The target is a bacterial DUF433 domain-containing protein.

Target sequence: MTAYSNIIKINPNKRFGKPCIRETRITVYDVLKYLASGMQIEQIIDDFPELTKEDISACLAFAADREHKLQYA

Starting nanobody binder, numbered sequentially like the target: QVQLQESGGGLVQAGGSLRLSCAASGQLFSVLSMGWFRQAPGKEREFVALIELIQGSTYYADSVQGRFTISRDNAETTVYLQMNSLKPEDTAVYYCAASDRARKRSESAYPYWGQGTQVTVSS

Predicted structure:
């Protein structure tokens, strides 16, 4: 599993501080919505060639970490 | 299934403006983008504009960049195409289309189509 901290960045001046992938404007939320709509990882990368499979895994890891923290908050 | 209905076409003088509307209905959960294509007589259908429905990002053909604006109604599943500074070469049937892909300009990526609305720009 790739650590997400080198991939998922938070910049308060970008997308209202939402977690984004690297230097892109694509958020973790965007990726989660594409997956939920039924897009396959390969389709997401084809549509957004600036992303890699590692980037999508980082989005999932970020979301899983967030869910785990909310459970114990 | 997804149903698309265009409206707003008509006759306008060169330099004028029109606003096209596309109302979407049906099973919209998997619709990730909507766009506009156009077909002039004797020519292939060509991409005009698209809007990604998750991010809200917009993309335009070079021939309409700066003159056309695609947008959507936040309260409804309606997409608009504002066409300014119209030229005779913009004369075409304009089609609304919807896709389960987010950022495709090829008509083959759009499984759902409206019936089209005529735009005629007189010189």

Every structure and outcome here is a computed prediction, and no binding has been measured.

Problem: Explain briefly how mutating the binder from E to D at position 52 changes binding.

Solution: It greatly boosts predicted binding, and this variant becomes the incumbent, the best design so far. In CDR2, E52 rests against target F48, whereas D52 hydrogen-bonds to target Y34. The shorter side chain probably places the same charge better for that bond.

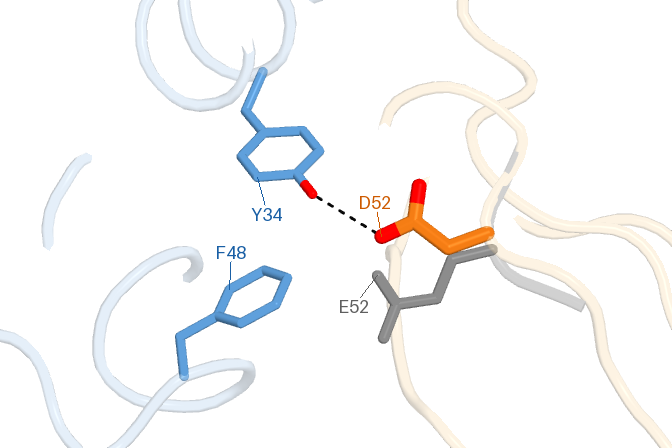
E to D at position 52 beside target Y34 and F48, with the old side chain gray, the new one orange and target residues blue. The close-ups each come from a single predicted structure, whose polar contacts are dashed; the description keeps to bonds found in a majority of the models.

Problem: Could L to Y at position 32, with R to K at position 103, cost the binder some grip?

Solution: Yes, the predicted grip loosens sharply, and no reliable pose emerges. The incumbent's L32 (CDR1) touches target S37 and M39, while its R103 (CDR3) contacts target F48 and salt-bridges to E50. Either mutation could be responsible.

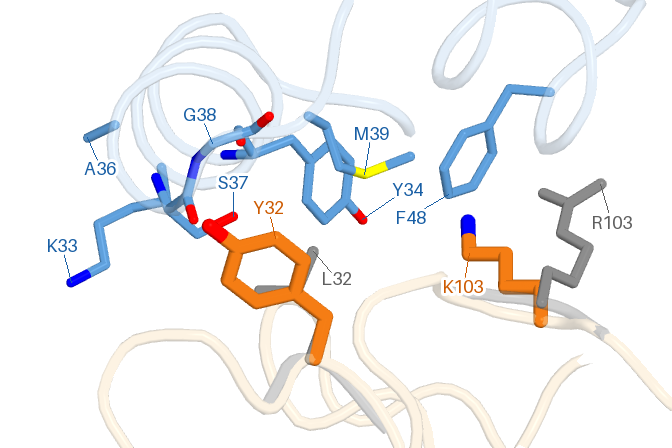
L to Y at position 32 and R to K at position 103, overlaid on the earlier pose near target S37, M39 and F48.

Problem: Does a variant with L to A at position 32 and R to L at position 101 gain or lose affinity against the incumbent?

Solution: It loses much predicted affinity, and its placement is uncertain. Alanine shrinks the side chain facing target S37 and M39. Leucine cannot reproduce the salt bridges from R101, in CDR3, to target D46 and D47. Their effects cannot be separated here.

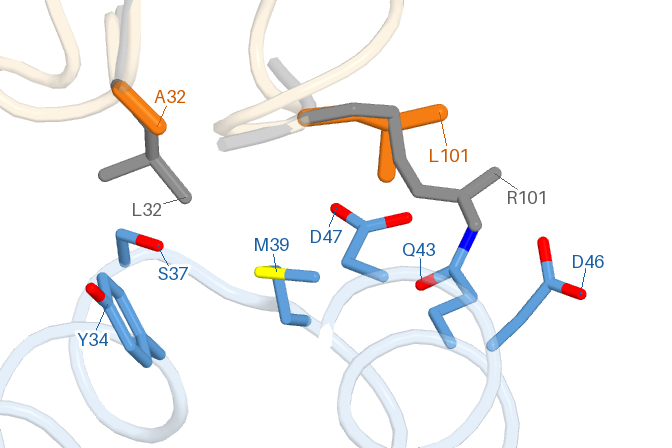
L to A at position 32 and R to L at position 101, overlaid on the earlier pose near target M39, D46 and D47.

Problem: Is there any binding benefit from E to P at position 107?

Solution: No benefit or harm is predicted, so the incumbent stays. Neither residue makes a lasting target contact from this part of CDR3, which may explain the tolerance.

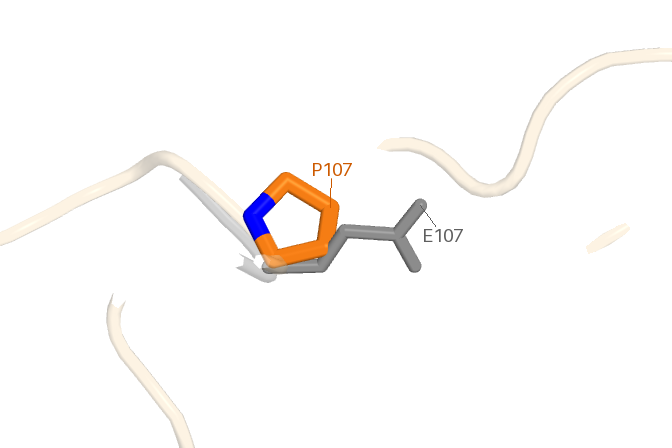
E to P at position 107, with no target residue close enough to draw.

Problem: What verdict would you give R to Q at position 103?

Solution: Unfavourable; predicted binding goes down. Q103 still touches target F48, but the salt bridge to target E50 disappears. A new hydrogen bond from binder Q55 to target D30 apparently cannot make up for the lost charge pair.

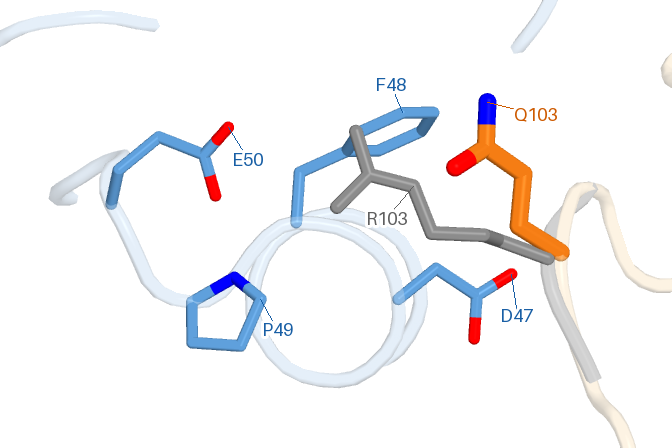
R to Q at position 103 near target F48 and E50.

Problem: Could you help me understand how D to P at position 52 affects recognition of the target?

Solution: Predicted recognition suffers badly, leaving no trustworthy pose. Proline's side chain cannot hydrogen-bond to target Y34, and its ring may also distort CDR2.

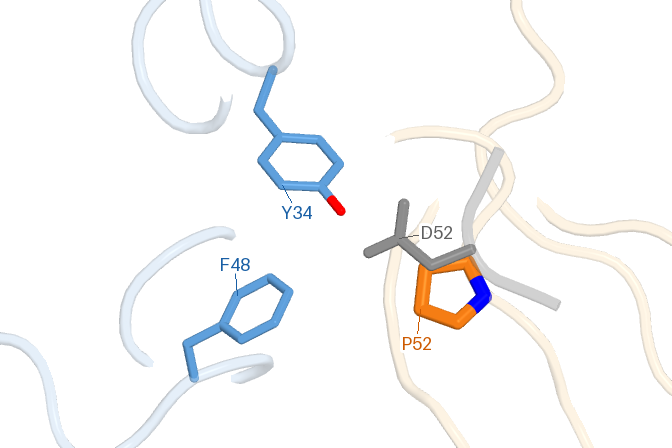
D to P at position 52 near target Y34 and F48.

Problem: Explain how D to Y at position 52, with K to Y at position 104, changes binding.

Solution: The pair severely erodes predicted binding, and the variant cannot be placed reliably. Bulky rings replace both the aspartate bonded to target Y34 and the CDR3 lysine that salt-bridges to target D46 and D47. Either replacement might be enough.

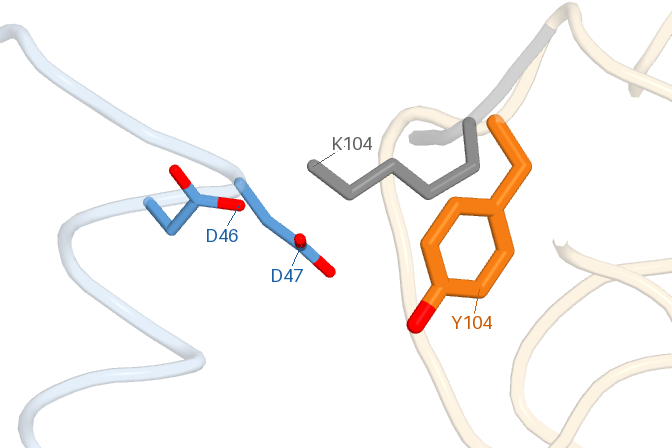
K to Y at position 104, overlaid on the earlier pose beside target D46 and D47.

Problem: Could R to W at position 101 weaken the binder's grip?

Solution: Yes, the modelled grip loosens greatly. W101 lies against target Q43, D46 and D47, but loses arginine's salt bridges and its hydrogen bond to the Q43 backbone. Binder R103 gains a backbone bond to target D47, yet this acidic stretch of helix seems to need a positive partner at 101.

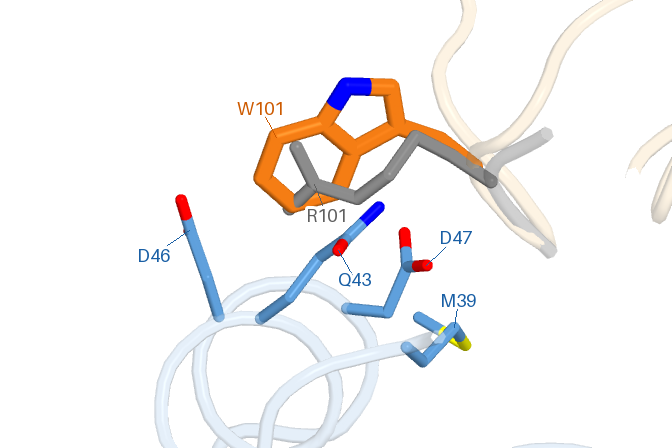
R to W at position 101 near target Q43, D46 and D47.

Problem: Does the variant with A to Y at position 102 gain or lose affinity?

Solution: It loses heavily in predicted affinity and has no dependable pose. In CDR3, A102 nestles against target Y34 and F48 while its backbone hydrogen-bonds to target D47. So close an approach probably leaves no room for a ring.

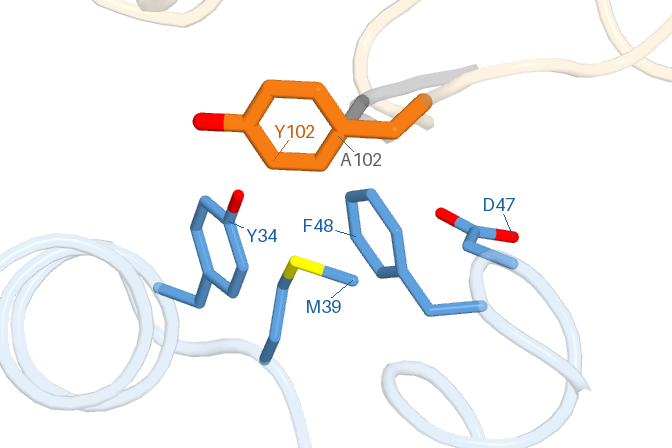
A to Y at position 102 among target Y34, M39, D47 and F48.

Problem: Does L to V at position 32 bring any binding benefit?

Solution: Yes, a predicted benefit, making this the new incumbent. V32 keeps the contact with target M39 and trades S37 for Y34. Its compact, nonpolar side chain plausibly suits that hydrophobic pair. The gain comes although binder R101 loses its bond to the target Q43 backbone and binder A102 loses touch with target Y34.

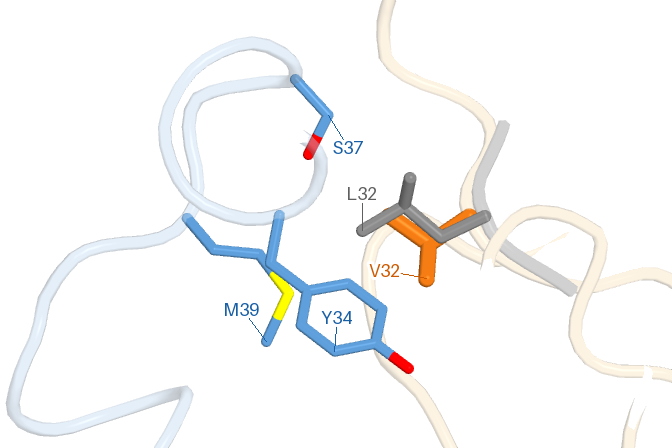
L to V at position 32 near target Y34, S37 and M39.

Problem: What is your verdict on V to T at position 32?

Solution: Strongly unfavourable; predicted binding falls steeply. T32 only grazes target Y34 and F48, and the M39 contact is gone. Threonine resembles valine in shape, so its polar hydroxyl is the likely problem on this hydrophobic surface.

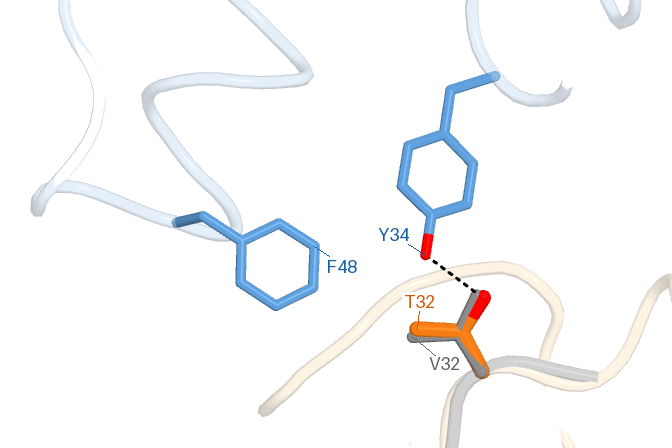
V to T at position 32 near target Y34 and F48, with the old binder overlaid on the new pose.

Problem: How does D to N at position 52 affect recognition?

Solution: Predicted recognition suffers. N52 still hydrogen-bonds to target Y34 but no longer sits snugly against it, while binder A102 and R103 gain contacts with target D47. A charged carboxylate may accept the tyrosine's hydrogen bond more strongly than a neutral amide does.

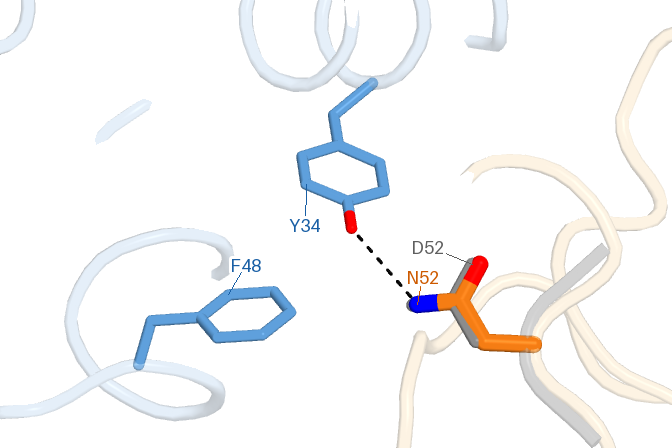
D to N at position 52 near target Y34 and F48.

Problem: Explain how F to I at position 29, with Q to M at position 55, changes binding.

Solution: The pair boosts predicted binding, and both mutations join the incumbent. In CDR1, F29 brushes target S37, and I29 only brushes A36 and S37. In CDR2, Q55 touches target D30, while M55 also reaches the target's loop residues R25 and I26. That wider contact could help, but neither mutation is tested alone.

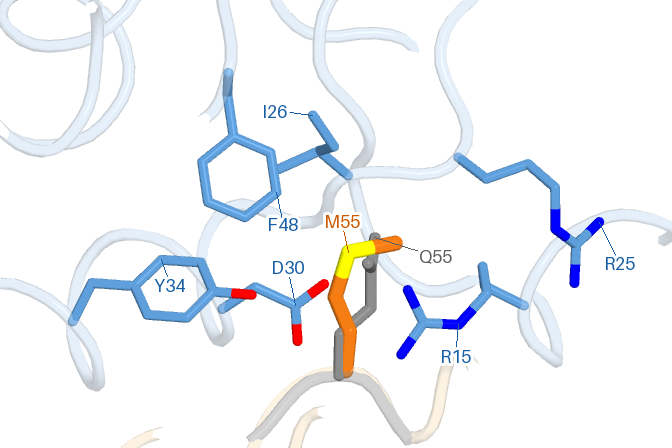
Q to M at position 55 near target R25, I26 and D30.

Problem: Could V to P at position 32, with M to R at position 55, cost some grip?

Solution: Yes, the predicted grip loosens drastically, and no credible pose remains. Proline may reshape CDR1 where it meets target Y34 and M39, and arginine could bring like charges together near target R25. Neither can be singled out.

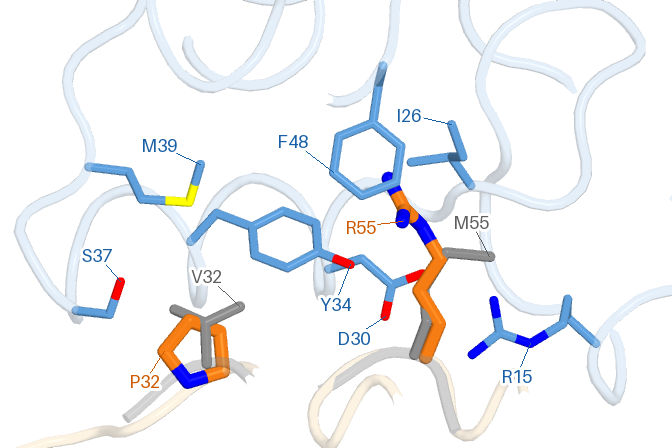
V to P at position 32 and M to R at position 55, overlaid on the earlier pose near target I26, D30, Y34 and M39.

Problem: Does the variant with R to Y at position 101 gain or lose affinity?

Solution: It loses predicted affinity. Y101 contacts target Q43, D46 and D47 without forming salt bridges. Binder D100 and A102 gain contacts, while binder M55 loses target R25. As with tryptophan, the missing charge is the likely cause.

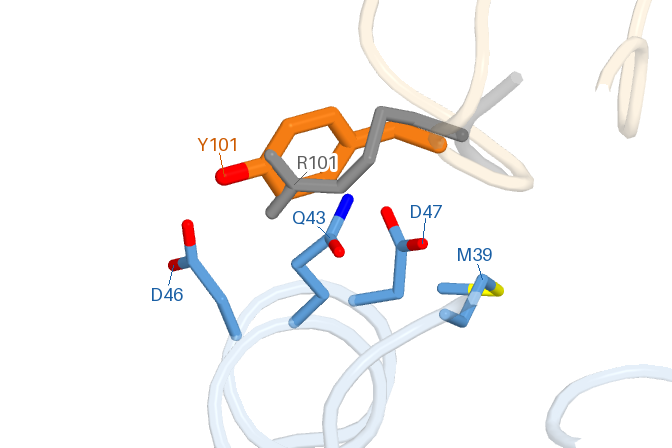
R to Y at position 101 near target Q43, D46 and D47.

Problem: Is there any benefit from R to L at position 101 alone?

Solution: None; it is a predicted liability. L101 touches only target Q43, abandoning both aspartates. Binder I29 gains a backbone hydrogen bond to target S37, and binder A102 gains contact with target Y34 and D47, but these apparently cannot replace the salt bridges.

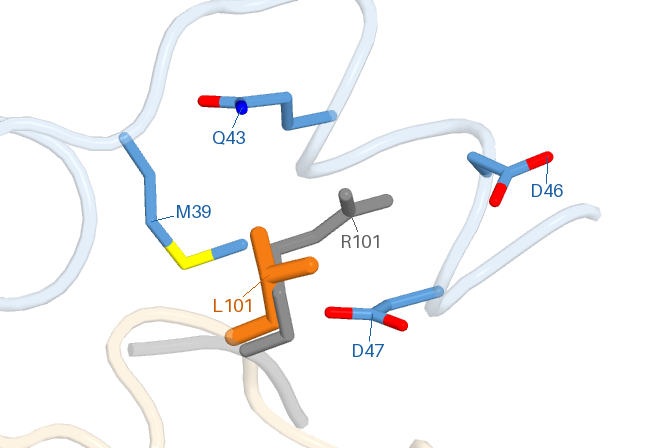
R to L at position 101 near target Q43, D46 and D47.

Problem: What verdict would you give I to W at position 54 with A to H at position 102?

Solution: Very unfavourable; predicted binding drops far, and the pose becomes uncertain. In CDR2, I54 lies along the target helix at D30, K33 and Y34, while binder A102 sits against target F48. Both replacements are bulkier, and either might crowd the interface.

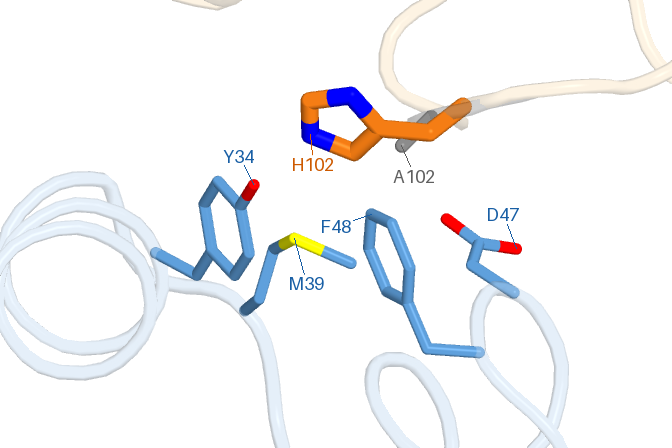
A to H at position 102 among target Y34, M39, D47 and F48.

Problem: Can you explain the effect of I to Q at position 29 on recognition?

Solution: Predicted recognition looks essentially the same, so the incumbent stays. I29 skims target A36 and S37, and Q29 skims only S37. Such marginal contact probably makes polarity unimportant here.

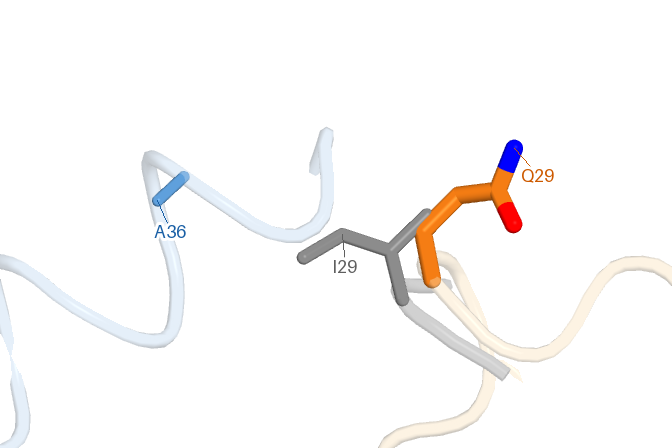
I to Q at position 29 beside target A36.

The best design overall carries I29, V32, D52 and M55. It has a confidently modelled interface and is predicted to bind far better than the start.

Final sequence: QVQLQESGGGLVQAGGSLRLSCAASGQLISVVSMGWFRQAPGKEREFVALIDLIMGSTYYADSVQGRFTISRDNAETTVYLQMNSLKPEDTAVYYCAASDRARKRSESAYPYWGQGTQVTVSS

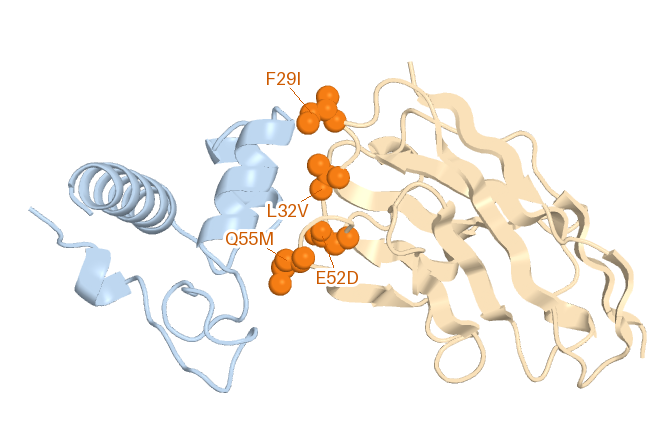
The whole final complex, with the target pale blue, the binder pale orange and side chains that differ from the start as orange spheres.

For this target, the predictions favour positive charge in CDR3: binder R101 facing target D46 and D47, and binder R103 facing target E50. Binder K104 also pairs with those aspartates, though it is never changed alone. Among these charges, position 102 appears to need a small residue such as alanine, close to target F48.

Around target Y34, the predictions favour aspartate at binder position 52 for a hydrogen bond and compact, nonpolar valine at 32, which also meets target M39. Binder I54 and M55 extend the contact along the target helix and towards R25 and I26, although their individual contributions are untested. Binder positions 29 and 107 tolerate the single mutations tried. The predictions argue against neutral residues at 101 or 103, threonine at 32, a bulky ring at 102, and glutamate, asparagine or proline at 52.